# Mutating an antibody Fv against a Ruminococcus DUF2442 protein

The target was a DUF2442 domain-containing protein from Ruminococcus, possibly a single domain of it.

Target sequence: MKTVISVQPLSNYRLLLEFDNGEKRIGDISPLLAKPVFTFLKDTVFFNAVYIECGAVTWKDQNGNEVDICPDKLYMDSVPA

Starting Fv, heavy chain (HC) and light chain (LC): VH: QVQLQQSAAELARPGASVKMSCKASGYTFTRYEMHWIKQRPGQGLEWIGYILPSADFTEYNQKFRDKTTLTADKSSSTAYMQLSSLTSEDSAVYYCARYDNVLQGFAYWGQGTLVTVSA VL: QAVVTQESALTTSPGETVTLTCRSSTGAVTDLQGANWVQEKPDHLFTGLIGGTSNRFPGVPARFSGSLIGDKAALTITGAQTEDEAIYFCALEYGPDTVFGGGTKLTVL

This is the structural model for those sequences.
């Protein structure tokens, strides 16, 4: 099981990620923006307010609810930096 | 106010290298991508790449990957671009520009550094 | 690599509304291309106007607006002024890459 230990927002809905295995990877969040739970991230104020909670990339939506991405899925969907 | 002050014009021979600077002020240098853009006379603008100083992370236009090296000195709030193996095709004005991830664009530009490569 | 295409030149008059367009060779321009508009005045004075399709940067006059029109990004100047005579570049994002258009020379007569 992978966990994320650092996250940095990049341009064009991408994230610079570091996983607990020492790998740095780039995650492209743009495909997720079509899903209702993630559409709030189209607003870059929300997208850039990303943080890590319990090893997962996390945001708060307009209502203050936490939305996260499974770290193992994010690892599989990201590419080496 | 945000200011990007670039280093003076360079005159170089083919095959040499030049390193130019972009000193940032008026904002937190490490929190923003610093992009570099090339302008040849009559040929518009070409994007070269950027550095994110907080992560020492760079991405390059593949055309410029073997030509350029982007670095930053966080203590002096200065970004650098080195051009290697210069040819006449490298004669241009080079700009640094700060990218704003929230507004998704290049609001602030340096004044440009002219590089002239001549035999 | 994607090619970004703009009108080479446009002429307008003070008080008129003018629209500059920005086309992608890869298909319709959407918000994912984060259309950016930059103004170049003499002598190599570059100023950002719009990012993310429609986000006006601080200090940019309200007469400048960005949008998507059909398959293109657009910069509209509502009530053009003589000081708006300049070259306007658009830029589109494709993943990590930014591609600039060839620029539109706007003349205000």
């Amino acid at each position: 099981m992978k966990t994320v230990i650092s996250v940095q927002p990049l341009s064009n809905y991408r994230l610079l990620l570091e996983f607990d295995n020492g790998e740095k990877r780039i995650g492209d969040i743009s495909p997720l923006l079509a899903k209702p739970v993630f559409t709030f991230l189209k607003d870059t104020v929300f997208f850039n307010a990303v943080y890590i909670e319990c090893g997962a990339v996390t945001w708060k939506d307009q209502n203050g609810n936490e939305v996260d991405i499974c770290p193992d899925k994010l690892y599989m969907d990201s590419v080496p930096a | 106010q945000v200011q990007l002050q670039q280093s003076a014009a360079e005159l170089a021979r083919p095959g040499a290298s030049v390193k130019m600077s972009c000193k940032a002020s008026g904002y937190t240098f490490t929190r923003y991508e610093m992009h570099w853009i090339k302008q040849r006379p009559g040929q518009g603008l070409e994007w070269i790449g950027y550095i994110l100083p907080s992560a020492d992370f760079t991405e390059y236009n593949q055309k410029f990957r073997d030509k350029t090296t982007l670095t930053a000195d966080k203590s002096s709030s200065t970004a650098y671009m080195q051009l290697s193996s210069l040819t006449s095709e490298d004669s241009a004005v080079y700009y640094c520009a700060r990218y704003d991830n929230v507004l998704q664009g290049f609001a602030y530009w340096g004044q440009g550094t002219l590089v002239t490569v001549s035999a | 690599q994607a090619v970004v295409t703009q009108e080479s030149a446009l002429t307008t008059s003070p008080g008129e509304t003018v629209t500059l367009t920005c086309r992608s060779s890869t298909g319709a321009v959407t918000d994912l291309q984060g259309a950016n508009w930059v103004q170049e005045k003499p002598d190599h004075l570059f100023t950002g106007l719009i990012g993310g399709t429609s986000n006006r940067f601080p200090g940019v006059p309200a007469r400048f607006s960005g949008s998507l029109i059909g398959d293109k990004a657009a910069l509209t100047i509502t009530g053009a002024q003589t000081e708006d005579e300049a070259i306007y570049f658009c830029a589109l994002e494709y993943g990590p890459d930014t591609v600039f258009g060839g620029g539109t020379k706007l003349t205000v007569l």

All structures and binding effects here were computed, not measured. Numbering is sequential along each chain, and residues without an HC or LC label belong to the target.

The starting Fv sat against the target's strands and an adjoining loop. In CDR-H2, HC F57 lay over L10, L16 and I26, HC L52 and HC S54 met Q8, and HC E59 formed a salt bridge with R14. HC E33 in CDR-H1 and HC Y99 in CDR-H3 met S11, while HC V102 and HC Q104 reached helical T44. The LC contacted loop residues N12 and Y13. Each round mutated the parent sequence, the best design up to that point.

## Round 1: HC S54->Y, HC F57->L, HC V102->G

HC S54 hydrogen-bonded to Q8, HC F57 covered L10, L16 and I26, and the HC V102 backbone bonded to T44. Replacing all three was predicted to be strongly deleterious. No reliable pose emerged, so no single mutation could be blamed.

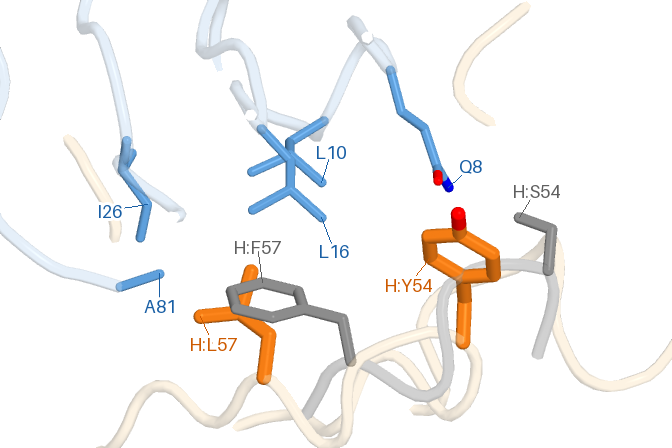
HC F57->L and HC S54->Y near Q8, L10, L16, I26 and A81, with old side chains gray, new ones orange and target residues blue. Only one of the repeated predictions is pictured each time, with dashes for its possible hydrogen bonds; a bond that most other predictions lack is treated as absent in the text.

## Round 2: HC Y99->S

The ring of HC Y99 rested against S11. Shrinking it to serine was predicted to impair binding. The new residue made no lasting target contact, probably because its hydroxyl could not span the space tyrosine had filled.

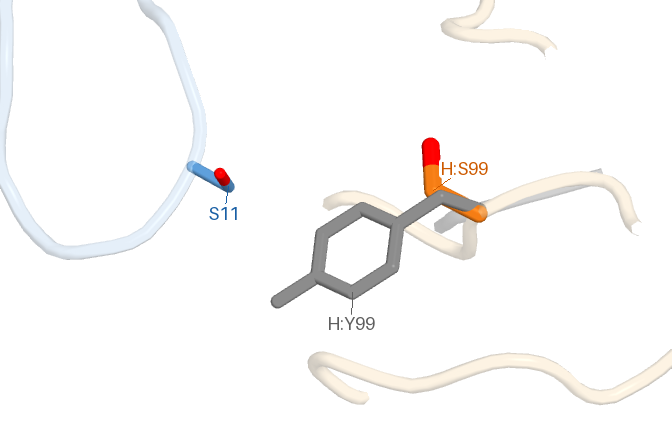
HC Y99->S beside S11.

## Round 3: HC L52->Y

HC L52 leaned on Q8, and tyrosine in its place was computed to be unfavorable. The ring touched both Q8 and L10, and HC F57 gained A81, but LC E93 lost N12. A rigid ring may have shifted the fit; extra contacts did not ensure a better prediction.

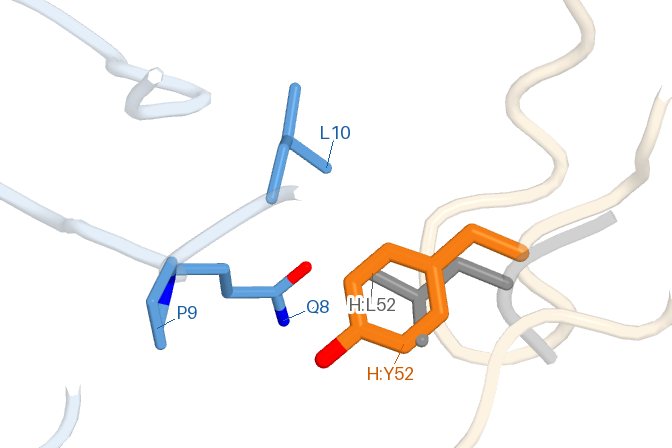
HC L52->Y with Q8, P9 and L10.

## Round 4: HC N101->L, LC L32->T, LC E93->Y

HC N101 in CDR-H3 only grazed P9, L10, S11, T44 and N48. LC L32 in CDR-L1 rested on Y13, and LC E93 in CDR-L3 on N12. The combination was predicted to improve binding and became the parent sequence.

HC L101 packed against L10 and S11 and made a backbone hydrogen bond to N48. LC T32 met S30, while LC Y93 lay against N12 and R14 and hydrogen-bonded to R14. Elsewhere, HC E33 added packing on S11, HC F57 reached A81 and HC Q104 bonded to Y13, although LC G95 lost its backbone bond to N12. Leucine plausibly suited nonpolar L10 better than asparagine, but this round could not apportion the credit.

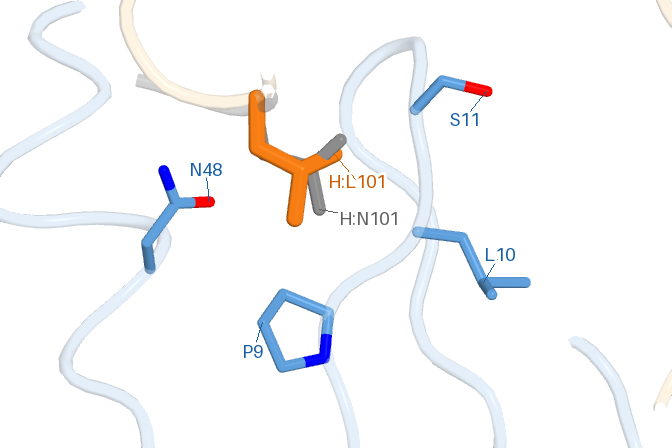
HC N101->L among P9, L10, S11 and N48.

## Round 5: HC L101->H, HC V102->D, LC Y93->G

HC L101 contacted L10, S11 and N48, HC V102 bonded to T44, and LC Y93 engaged N12 and R14. These mutations were predicted to be highly damaging.

HC H101 kept L10 and N48 but lost S11. HC D102 kept T44 and added a hydrogen bond to N48, while LC G93 scarcely reached N12. LC D31 gained a salt bridge with K42, and LC T32 traded S30 for L33. The new polar contacts may not have repaid the cost of shielding polar side chains from water.

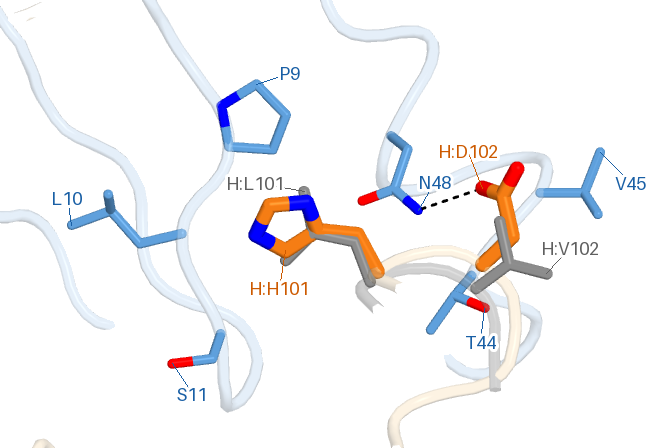
HC L101->H and HC V102->D near P9, L10, S11, T44, V45 and N48.

## Round 6: LC Y93->G

Here LC Y93, which engaged N12 and R14, was mutated alone. The change was predicted to be neutral, and the parent sequence was retained. Glycine only brushed N12 and LC T32 lost S30, but the LC D31 bridge to K42 and the LC G95 bond to N12 appeared, perhaps compensating. This pointed to the HC pair as the main liability in round 5.

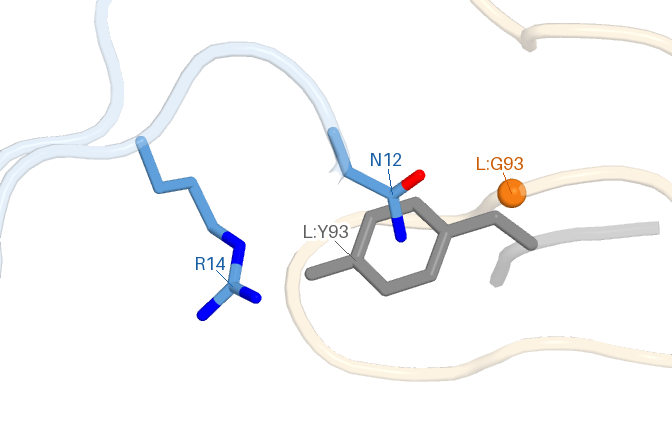
LC Y93->G beside N12 and R14.

## Round 7: HC E33->Y, HC Y99->Q, LC Y93->L

HC E33 hydrogen-bonded to the backbone and side chain of S11, HC Y99 packed against it, and LC Y93 met N12 and R14. The trio was computed to be very unfavorable, and the complex could not be placed with confidence. Changing two partners of S11 together may have removed an anchor.

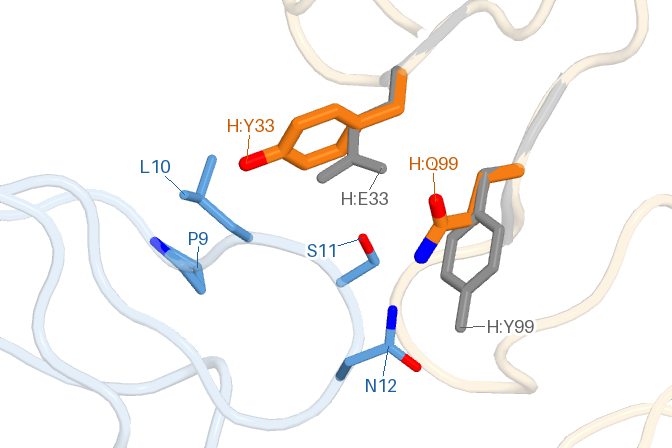
HC E33->Y and HC Y99->Q laid onto the parent's pose, with P9, L10, S11 and N12.

## Round 8: HC Y99->F

This mutation removed only the hydroxyl from HC Y99, which lay against S11. It was predicted to be deleterious. Phenylalanine still packed there, so the contacts did not explain the loss, though the hydroxyl seemed to matter.

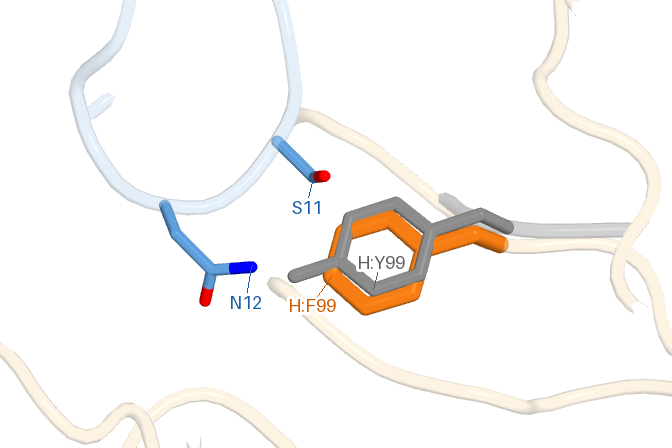
HC Y99->F near S11 and N12.

## Round 9: HC E33->V, HC F57->L, HC Y99->P

HC E33 and HC Y99 held S11, while HC F57 spanned L10, L16, I26 and A81. The set was predicted to impair binding severely and gave no dependable pose. Valine cannot supply glutamate's hydrogen bonds, leucine covers less surface and proline constrains the backbone; any of these could have contributed.

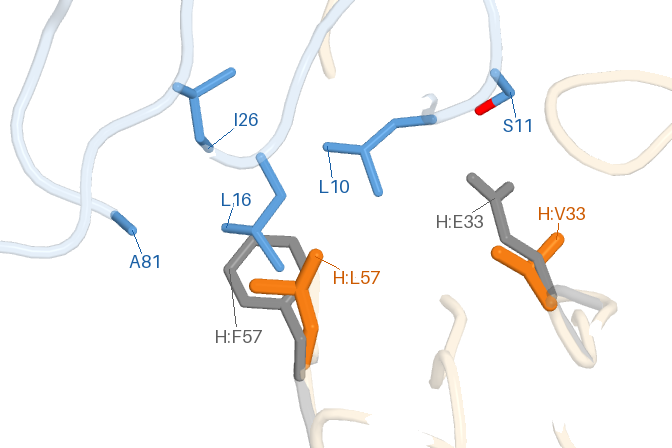
HC F57->L and HC E33->V laid onto the parent's pose, with L10, S11, L16, I26 and A81.

## Round 10: HC L101->F

HC L101 packed against L10 and S11, with its backbone bonded to N48. Phenylalanine was computed to be unfavorable. The packing survived, but the N48 bond was lost, as was the HC S54 bond to Q8; HC Y50 gained one to R14. The larger ring may have displaced the loop.

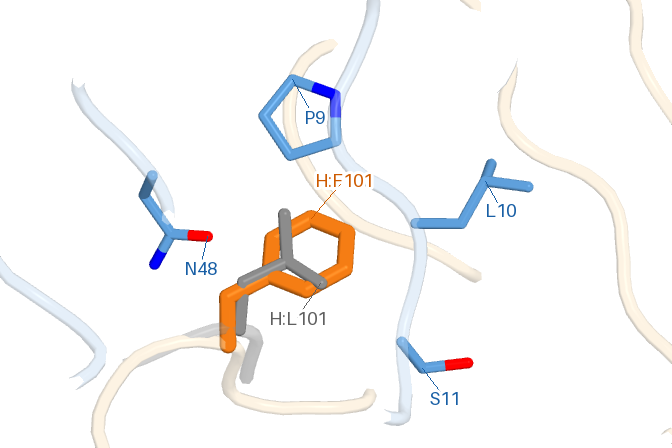
HC L101->F among P9, L10, S11 and N48.

## Round 11: HC L52->H

Histidine replaced the leucine resting on Q8 and was predicted to be damaging. It made only glancing contact with Q8 and L10, although HC Y50 bonded to R14. Together with round 3, this suggested that leucine's branched shape fitted better than a flat ring.

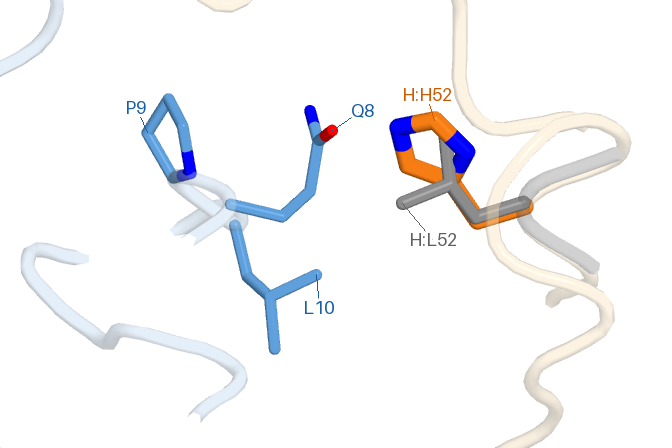
HC L52->H with Q8, P9 and L10.

## Round 12: HC L52->Y, HC S54->D, LC Y93->N

HC L52 and HC S54 shared Q8, and LC Y93 engaged N12 and R14. The prediction for this set was strongly unfavorable. HC Y52 bonded to Q8 and touched L10, HC D54 had no stable contact, and LC N93 bonded to N12 but left R14. Losing the serine's bond may have compounded the cost of tyrosine seen in round 3.

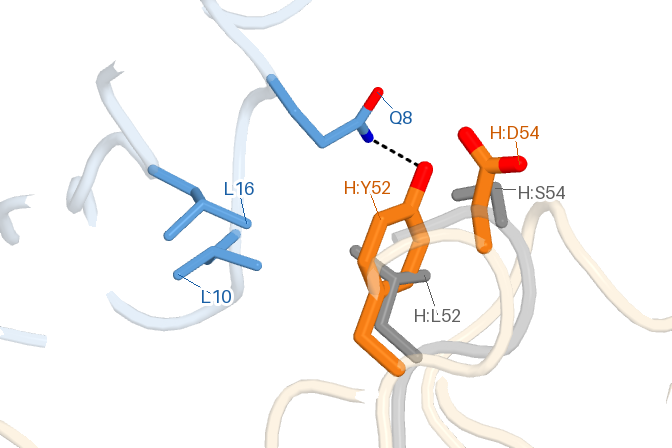
HC L52->Y and HC S54->D near Q8, L10 and L16.

## Round 13: HC Y50->M

HC Y50 in CDR-H2 lay at the fringe of L10 and R14. Methionine was predicted to be beneficial and was carried forward into the parent sequence. It only skimmed R14, so new contacts did not explain the gain. A slimmer, flexible side chain may have let its neighbors settle.

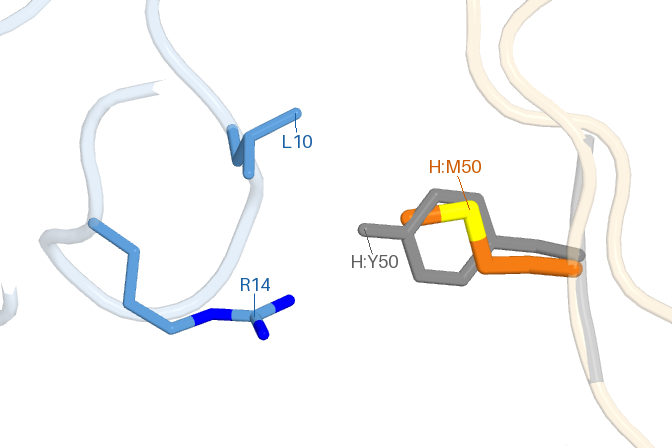
HC Y50->M beside L10 and R14.

## Round 14: HC F57->P

HC F57 covered L10, L16, I26 and A81. Proline was predicted to be severely deleterious. It retained only L16, and LC Y93 lost its bond to R14. Proline probably left much of this hydrophobic patch uncovered and may also have distorted CDR-H2.

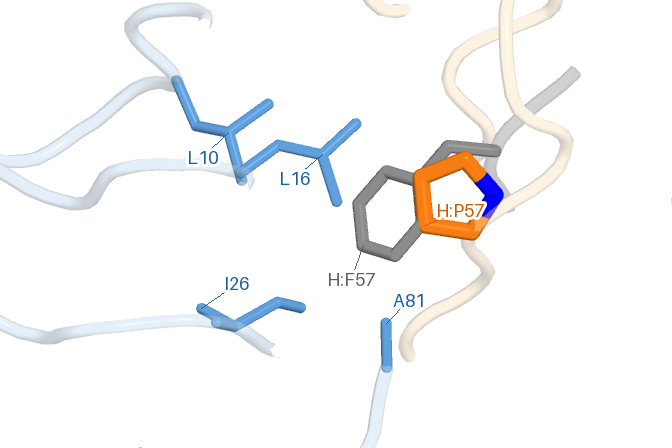
HC F57->P over L10, L16, I26 and A81.

## Round 15: HC F57->W, HC V102->N, LC T32->I

HC F57 occupied the hydrophobic patch, HC V102 bonded to T44, and LC T32 now touched both Y13 and S30. Together the mutations were predicted to impair binding. Tryptophan kept the same partners, asparagine kept T44 and added a bond to N48, and isoleucine moved to L33. The contacts singled out no cause.

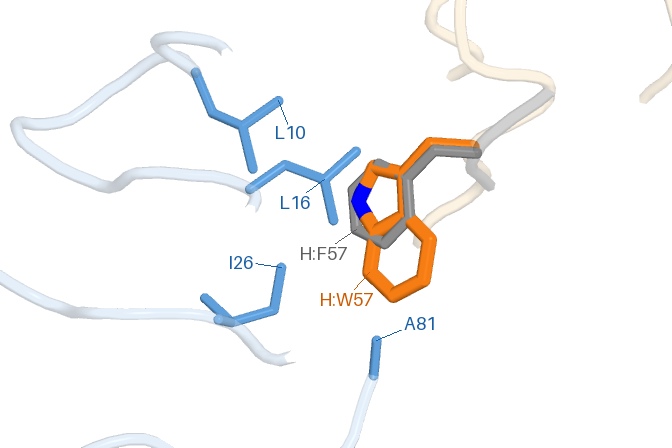
HC F57->W over L10, L16, I26 and A81.

## Round 16: HC E33->D, HC Y99->A, LC Y93->D

HC E33 and HC Y99 held S11, and LC Y93 touched N12 and bonded to R14. These substitutions were computed to be highly unfavorable. Neither new HC residue kept a steady contact, and HC Q104 lost Y13. LC D93 bonded to S11 and touched N12, apparently without compensating. At HC 33, aspartate preserved the charge but probably lacked the reach.

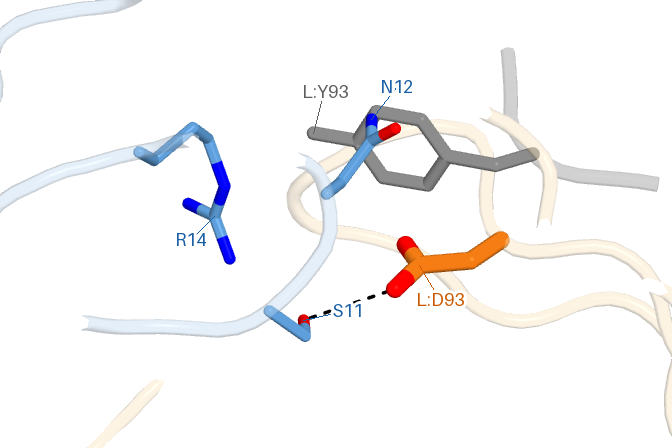
LC Y93->D near S11, N12 and R14.

## Round 17: HC Y99->R

Arginine replaced the tyrosine lying against S11 and was predicted to be deleterious. It kept that packing and hydrogen-bonded to S11 and N12, but HC L101 lost L10 and N48. The new bonds seemed to come at the expense of the rest of CDR-H3.

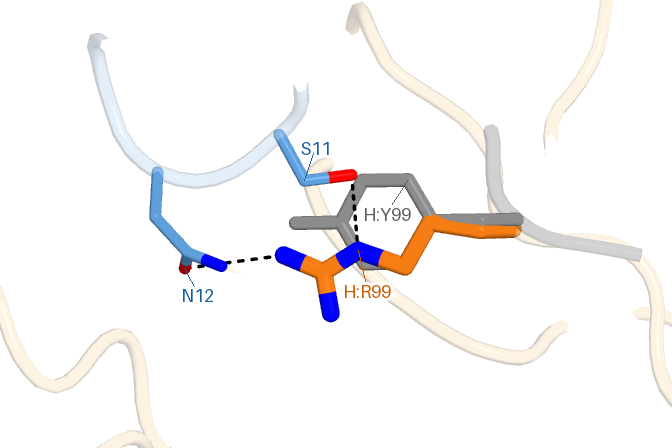
HC Y99->R near S11 and N12.

## The final design

The best design came from round 13 and carried HC Y50->M, HC N101->L, LC L32->T and LC E93->Y. It was predicted to bind far better than the start, with a confidently modelled interface.

Final sequence: VH: QVQLQQSAAELARPGASVKMSCKASGYTFTRYEMHWIKQRPGQGLEWIGMILPSADFTEYNQKFRDKTTLTADKSSSTAYMQLSSLTSEDSAVYYCARYDLVLQGFAYWGQGTLVTVSA VL: QAVVTQESALTTSPGETVTLTCRSSTGAVTDTQGANWVQEKPDHLFTGLIGGTSNRFPGVPARFSGSLIGDKAALTITGAQTEDEAIYFCALYYGPDTVFGGGTKLTVL

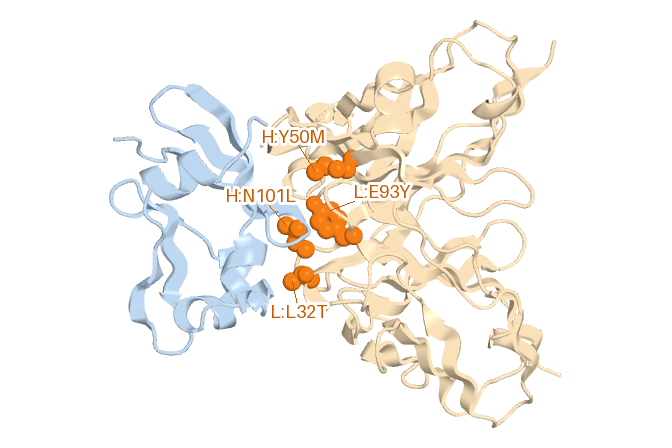
The whole final complex, with the target pale blue, the binder pale orange and side chains differing from the start as orange spheres.

## What this target wants

The predictions favored an interface centered on the target's strands. Phenylalanine at HC 57 covered the L10, L16 and I26 patch, while leucine at HC 101 met L10 and S11 and kept a backbone bond to N48. S11 was best served by tyrosine at HC 99 alongside glutamate at HC 33, although the glutamate was never mutated alone. Leucine at HC 52 and serine at HC 54 accommodated Q8, and methionine was preferred to tyrosine at HC 50. The untested HC E59 maintained the salt bridge to R14, and LC 93 tolerated either tyrosine or glycine.

The predictions argued against rings at HC 52, phenylalanine at HC 101, proline at HC 57 and every replacement tried at HC 99. They also discouraged adding hydrogen bonds at the expense of existing packing.